Student: The target is a helix-turn-helix domain-containing protein from Cupriavidus: MKLAEYLDSTKTSQAAFAKLLGVSQGLVYQWIAGKRPISAEQCPVIERITGGAVTCEELNDRVDWAFVRASRVGAPRDAPAKKSGKPKSAAQLDHPEAA

The starting design is an 80-residue minibinder: SEEIRAILDMRRDLREIGRRPLETLPYALEYRRRLRALLEAFRSGAAGEEDEEEYERNSRDVEAALAYVQLRIEELRAAQ

Predicted complex (target, then binder):
């Protein structure tokens, strides 16, 4: 469900939700108003706090979440796959830069 | 060239930490800290760099890595 729907259904104020996340109420307002995108780093925190009711995919549609989630599951220590940005450069995690 | 060397040093340090799986919260948090530093370096370089496309691509790669690390951090916190 959308973040705004979640807050309404759980009767959680934006201020209370901001406190749970350790962010300002103004930032939460901007997210819900659509005035600021929710960062890729913040989305997993929100997904966990909502118990999966609000997913990363619903919070941010600019990130390839299928790629991000697959990088972790059963994979060796290779860098993230190339779908979000080929790991020939800075984002390689314990992988040769040329590969 | 000093900016380039700093970026290469940060990438090298990330490879050393990332050599191990992110199995504990302290390691995952340190990896996140270093990724945040690398992202800042790319964003600062992009402001004064002619090859803006390369810096933008590198920034997106680091942002994807931060998303991955944050997912791992939440898994570790949920496990205790």
């Amino acid at each position: 469900m959308k973040l705004a729907e979640y807050l309404d259904s759980t009767k959680t104020s934006q201020a209370a939700f901001a406190k749970l996340l350790g962010v300002s109420q103004g930032l939460v307002y901007q997210w819900i108003a659509g005035k600021r995108p929710i960062s890729a780093e913040q989305c997993p925190v929100i997904e966990r706090i909502t118990g999966g009711a609000v997913t990363c995919e619903e919070l941010n549609d600019r990130v390839d979440w299928a790629f991000v989630r697959a990088s972790r599951v059963g994979a060796p220590r290779d860098a993230p796959a190339k779908k979000s940005g080929k790991p020939k450069s800075a984002a390689q995690l314990d992988h040769p830069e040329a590969a | 060239s000093e900016e380039i060397r700093a970026i290469l040093d940060m990438r090298r340090d990330l490879r050393e930490i990332g050599r191990r799986p992110l199995e504990t919260l302290p390691y995952a948090l340190e990896y996140r800290r270093r990724l945040r530093a690398l992202l800042e370096a790319f964003r600062s370089g992009a402001a004064g760099e002619e090859d803006e496309e390369e810096y933008e691509r590198n920034s997106r790669d680091v942002e994807a890595a931060l998303a991955y690390v944050q997912l791992r951090i939440e898994e570790l916190r949920a496990a205790q």

Where is the site?

Tutor: It spans the target's helical residues around Glu41, Pro44, Arg48, Trp65 and Val68, and loop residues such as Arg62 and Arg72. The starting design has no reliably predicted placement. All structures and binding effects here are computed, so none is an experimental finding.

Student: Binder Arg19 sits in a loop, with no contacts we can assign. Does R19M reduce the hold on the target?

Tutor: No, the predicted hold is about the same, and the placement stays uncertain. We keep Arg19.

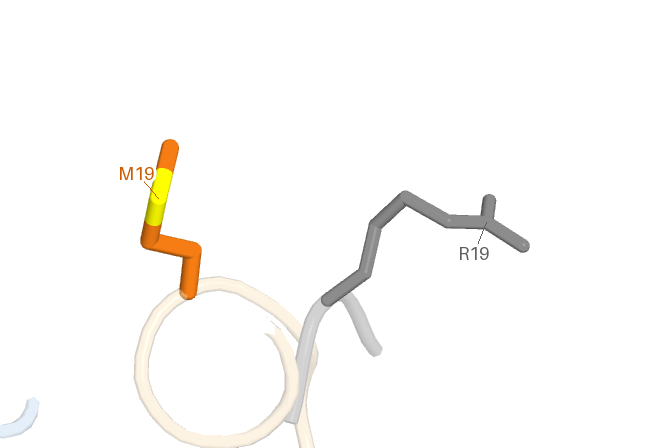
R19M, with no target residue near enough to draw; close-ups show old side chains gray, new ones orange and target residues blue. Throughout, dashed lines are the polar contacts of just the one model drawn; a bond that most other predictions lack is treated as absent in the text.

Student: Identify the impact of R19L, at that same loop position.

Tutor: Predicted strength is essentially unaffected. Neither hydrophobic replacement settles the binder, so the starting design stays.

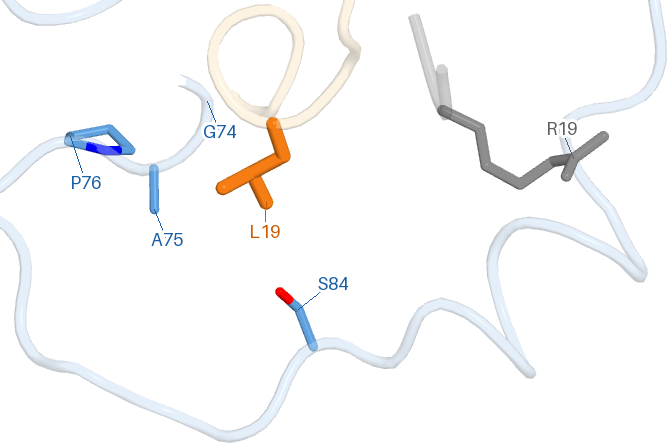
R19L, with target Gly74, Ala75, Pro76 and Ser84.

Student: Binder Leu71, in helix 3, also has no assignable contacts. What's L71F likely to do?

Tutor: Enhance binding, by prediction. A defined pose appears, with Phe71 against target Pro44, Cys56, Trp65 and Val68. The larger ring probably fills this hydrophobic patch better than leucine. This becomes the best design so far.

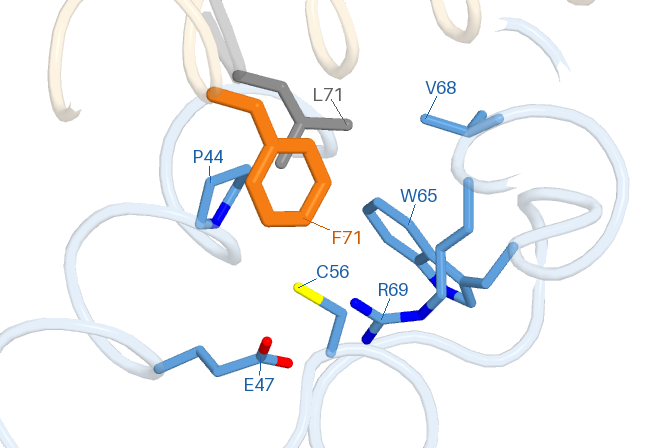
L71F, with target Pro44, Cys56, Trp65 and Val68.

Student: Next door, binder Gln70 lies against target Glu41, Pro44 and Val45. Does Q70F strengthen binding?

Tutor: No, predicted binding gets much weaker, and the pose becomes uncertain. A rigid ring may fit poorly beside the charged Glu41, where a flexible, polar glutamine is comfortable.

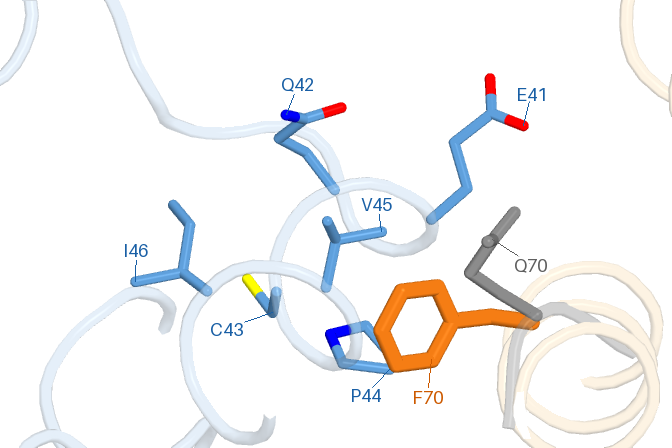
Q70F, with target Glu41, Pro44 and Val45.

Student: Binder Ala78, late in helix 3, grazes target Arg48. How does binding shift with A78G?

Tutor: It hardly shifts in the prediction. The pose moves and glycine makes no lasting contact, suggesting the methyl group contributes little. The candidate isn't kept.

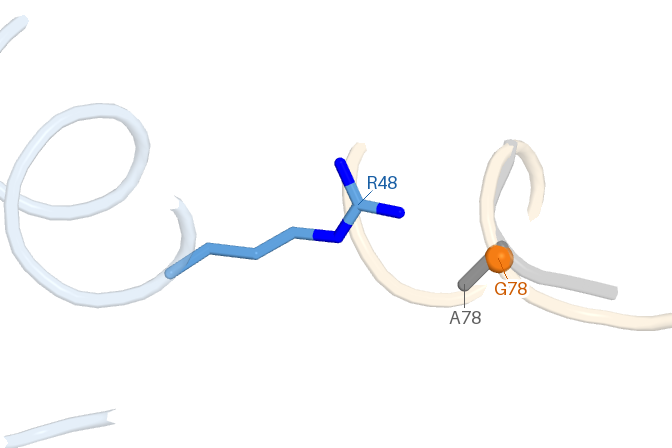
A78G, with target Arg48.

Student: Binder Glu74, in helix 3, rests on target Val45 and Arg48 and forms a salt bridge with the latter. Does E74Y reduce the hold?

Tutor: Yes, the predicted hold is reduced, with no dependable pose. Tyrosine gives up the salt bridge, and its ring may be too bulky to offer useful packing in return.

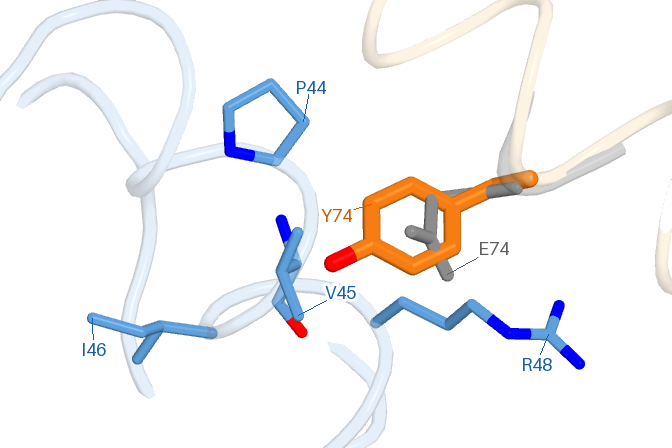
E74Y, with target Pro44, Val45 and Arg48.

Student: Identify the impact of E74K, replacing that same partner of target Arg48.

Tutor: Predicted strength decreases sharply, and the placement is again unresolved. Lysine brings a positive charge toward Arg48, plausibly turning attraction into repulsion.

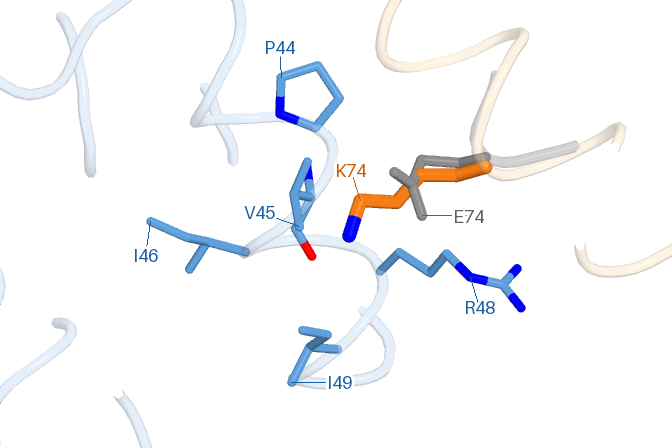
E74K, with target Pro44, Val45 and Arg48.

Student: Binder Glu75, also in helix 3, forms a salt bridge with target Arg72. What's E75L likely to do?

Tutor: Diminish it greatly, the prediction says, leaving no clear pose. Leucine cannot pair with arginine's charge, so that bridge probably matters.

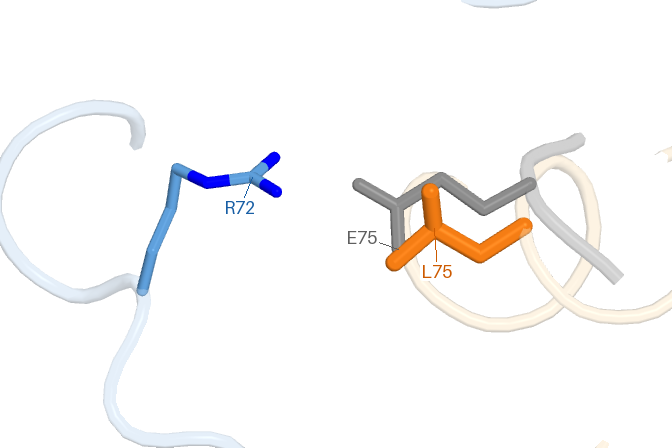
E75L, with target Arg72.

Student: Binder Ala67, in helix 3, nestles against target Ala40 and Trp65. Does A67S strengthen binding?

Tutor: No, modelled binding is far weaker and the placement doubtful. Serine's hydroxyl may be buried among nonpolar groups without a hydrogen-bond partner.

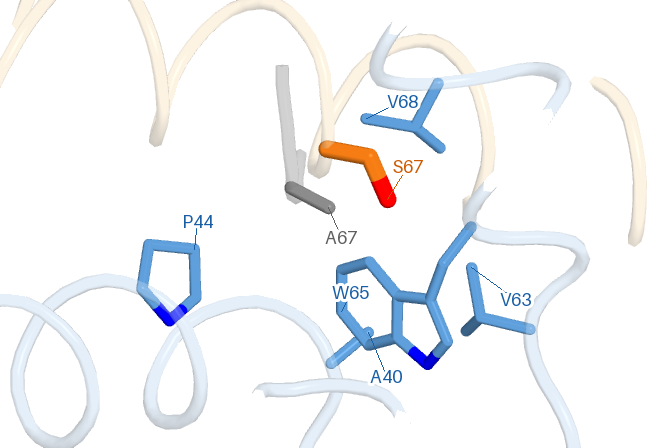
A67S, with target Ala40, Trp65 and Val68.

Student: Binder Ser59, earlier in that helix, just brushes target Arg62. How does binding shift with S59E?

Tutor: Predicted binding stays about level, though the pose moves. Glu59 finds no persistent partner, so a nearby opposite charge doesn't guarantee a salt bridge. Ser59 stays.

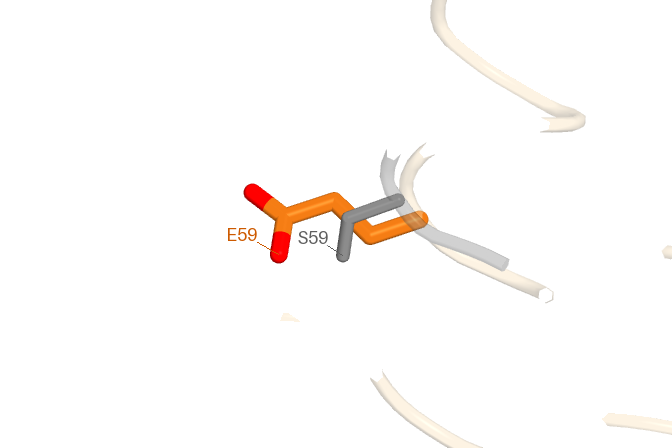
S59E, with no target residue near enough to draw.

Student: Binder Arg36, in helix 2, forms a salt bridge with target Glu41. Does R36A reduce the hold?

Tutor: Yes, the computed hold is greatly reduced, and no trustworthy pose remains. Alanine has neither the reach nor the charge for Glu41, which likely costs the binder an anchor.

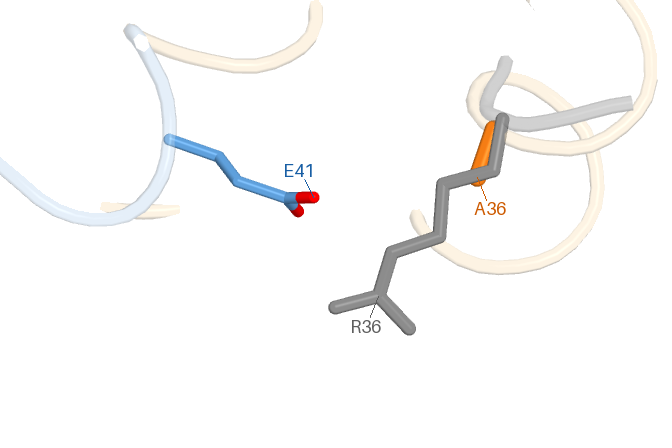
R36A, with target Glu41.

Student: Binder Ala67 touches target Ala40 and Trp65, while binder Tyr68 lies on target Ser71 and Arg72. Identify the impact of A67I with Y68W.

Tutor: Predicted strength decreases steeply, and the pose is unsettled. Both side chains grow and may crowd the interface, but neither can be blamed individually.

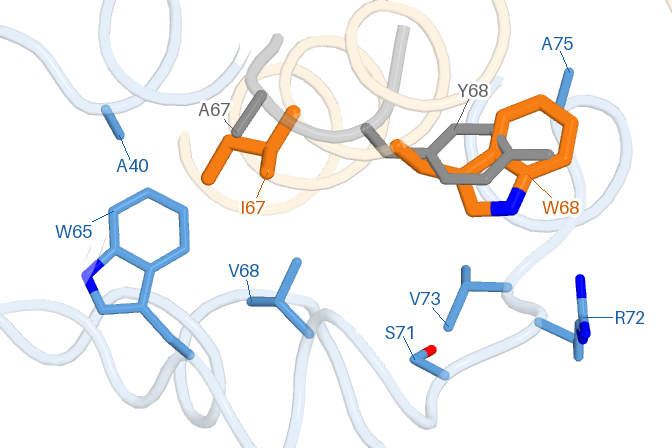
A67I and Y68W, with target Ala40, Trp65, Ser71 and Arg72.

Student: Binder Arg57, in helix 3, has no consistent contact with the target. What's R57Q likely to do?

Tutor: Greatly diminish predicted binding, with the placement becoming unreliable. The contacts don't explain this.

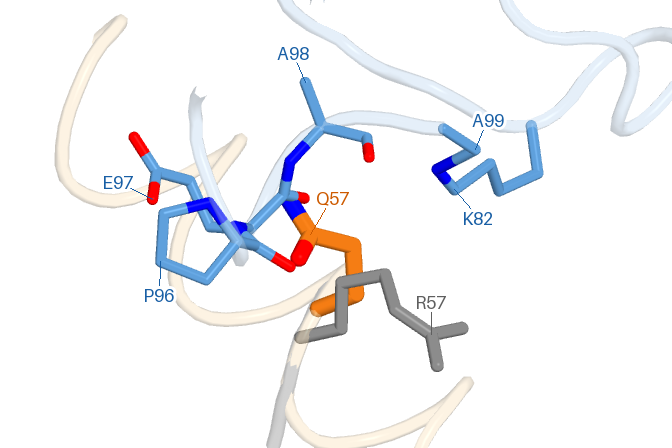
R57Q, with target Lys82, Pro96 and Glu97.

Student: Binder Arg15, in a loop, and Arg57 have no lasting target contacts, while Arg32 in helix 2 skims target Glu41. Does combining R15K, R32Y and R57Y strengthen binding?

Tutor: No, predicted binding gets far weaker, without a clear pose. Losing positive charge might contribute, as with R57Q, but the three effects can't be separated.

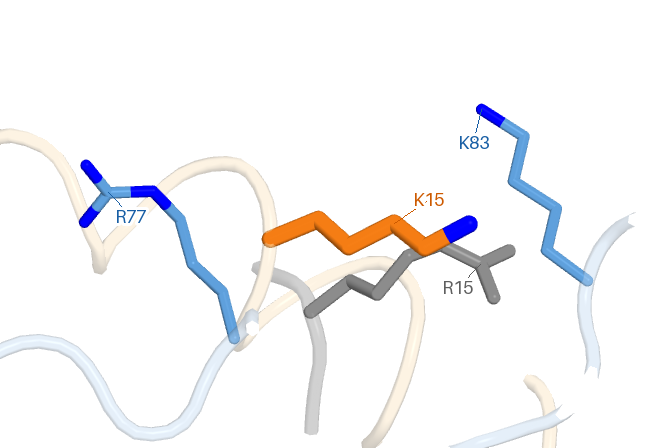
R15K, with target Arg77 and Lys83.

Student: Back to binder Glu74, which touches target Val45 and pairs with Arg48. How does binding shift with E74L?

Tutor: It shifts upward in the prediction, making this the best design so far. The pose moves and Leu74 meets target Pro44. Binder Ile17 gains target Phe67, binder Glu63 gains target Ala40, and binder Gln70 hydrogen-bonds to the backbone of target Glu41, though binder Phe71 leaves target Trp65. So the salt bridge is dispensable: a moderately sized hydrophobic side chain seems to compensate where tyrosine and lysine don't.

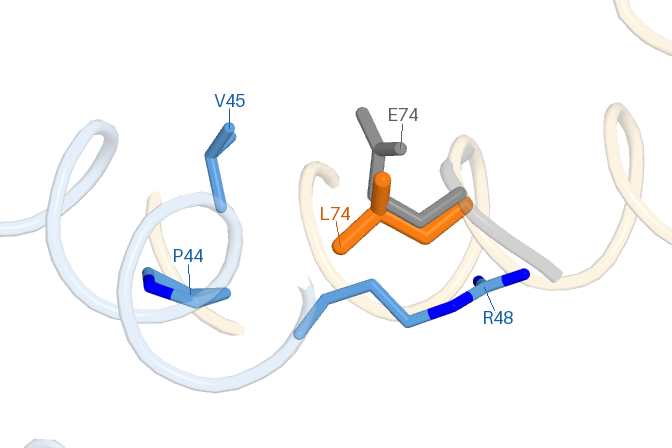
E74L, with target Pro44, Val45 and Arg48.

Student: In the binder's loops, Gly18 grazes target Ser71 and Ala46 has no regular partner. Binder Tyr68 contacts target Ser71 and Arg72. Do G18P, A46R and Y68I together reduce the hold?

Tutor: No, the predicted hold becomes firmer, and all three carry forward. In a shifted pose, Ile68 sits against target Phe67, Val68 and Ser71, while Pro18 and Arg46 make no lasting contact. Binder Arg15 gains packing with target Phe67, and binder Gln70 with target Glu41. Isoleucine plausibly suits that largely nonpolar patch, but this candidate doesn't isolate it.

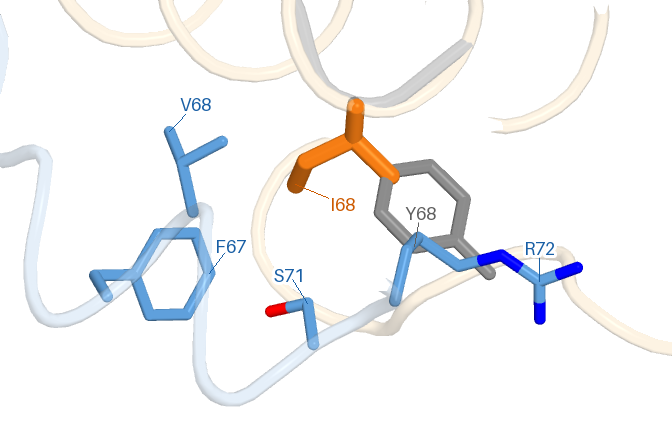
Y68I, with target Phe67, Val68, Ser71 and Arg72.

Student: Binder Asp9 in helix 1 and Ala37 in helix 2 have no stable target contacts. Identify the impact of D9G with A37G.

Tutor: Predicted strength increases, giving a new best design so far. Neither glycine engages the target, but the pose moves: binder Arg15 forms a salt bridge with target Asp64, and binder Ala67 loses target Ala40. Glycine usually destabilizes helices, and any benefit here seems indirect.

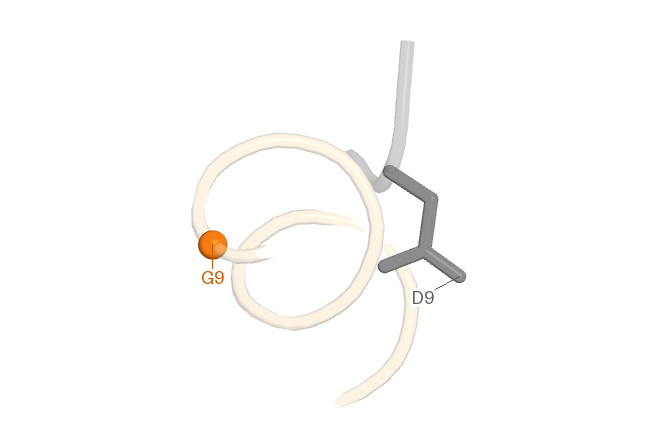
D9G, with no target residue near enough to draw.

Student: Binder Ile68 now touches target Phe67, Val68 and Ser71. What's I68V likely to do?

Tutor: Diminish binding, as modelled. Valine keeps target Val68 and Ser71 but loses Phe67, which binder Ala64 picks up as the pose moves. Isoleucine's extra carbon probably provides useful reach, so it stays.

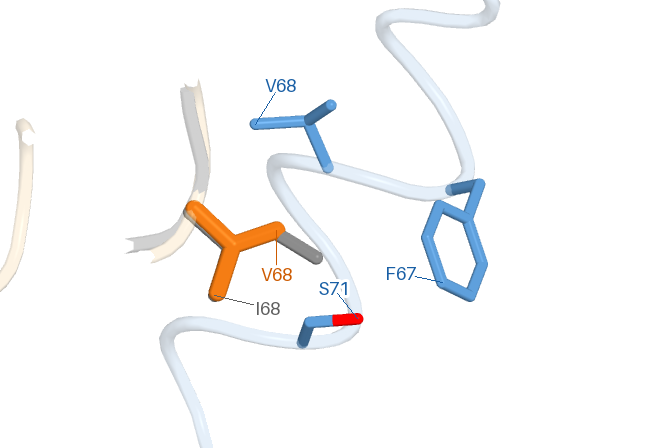
I68V, with target Phe67, Val68 and Ser71.

Student: Binder Pro18 has no steady partner, Leu29 in helix 2 lightly touches target Glu97, and Glu75 pairs with target Arg72. Do P18S, L29R and E75D together strengthen binding?

Tutor: No, predicted binding gets weaker. Ser18 meets target Ser71, Arg29 has no lasting contact, and Asp75 bridges both target Arg48 and Arg72. But the pose moves, and binder Arg15 loses its bridge to target Asp64. That loss may outweigh the gains, though no single substitution can be faulted.

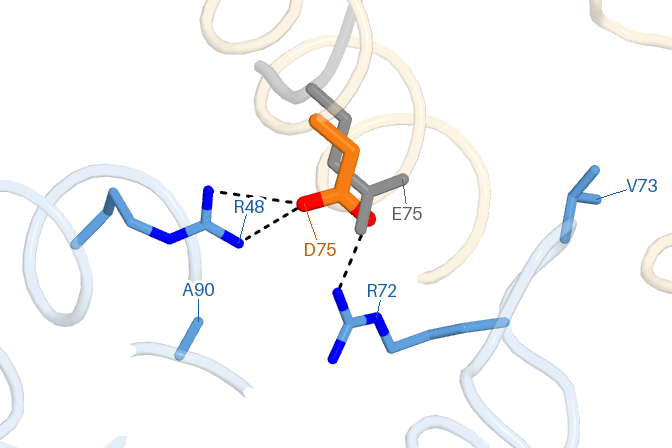
E75D, with target Arg48 and Arg72.

Student: Which design is best overall?

Tutor: The one carrying D9G, G18P, A37G, A46R, Y68I, L71F and E74L, with a confidently modelled interface and far better predicted binding than the start: SEEIRAILGMRRDLREIPRRPLETLPYALEYRRRLRGLLEAFRSGRAGEEDEEEYERNSRDVEAALAIVQFRILELRAAQ

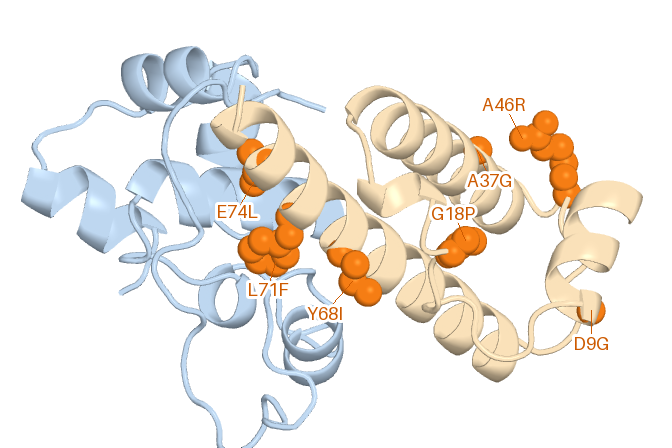
The final complex, with the target pale blue, the binder pale orange and side chains that differ from the start as orange spheres.

Student: What does this target want from a binder?

Tutor: The predictions favor a closely fitted, largely hydrophobic face on helix 3. Binder Phe71 supplies a ring for target Pro44, Cys56, Val68 and Arg72. Binder Leu74 covers target Pro44, Val45 and Arg48, and binder Ile68 reaches target Phe67. Position 67 of the binder favors a small, nonpolar alanine by target Trp65, and position 70 a glutamine that hydrogen-bonds to the backbone of target Glu41.

Around that face, they favor complementary charges: binder Arg36 with target Glu41, binder Glu75 with target Arg72, and binder Arg15 with target Asp64. Binder Glu56 and Glu63 also pair with target Arg62, though neither is tested by substitution.

On the binder, the predictions argue against serine at 67, valine at 68, phenylalanine at 70, tyrosine or lysine at 74, and removing the charge at 36, 75 or, for unclear reasons, 57.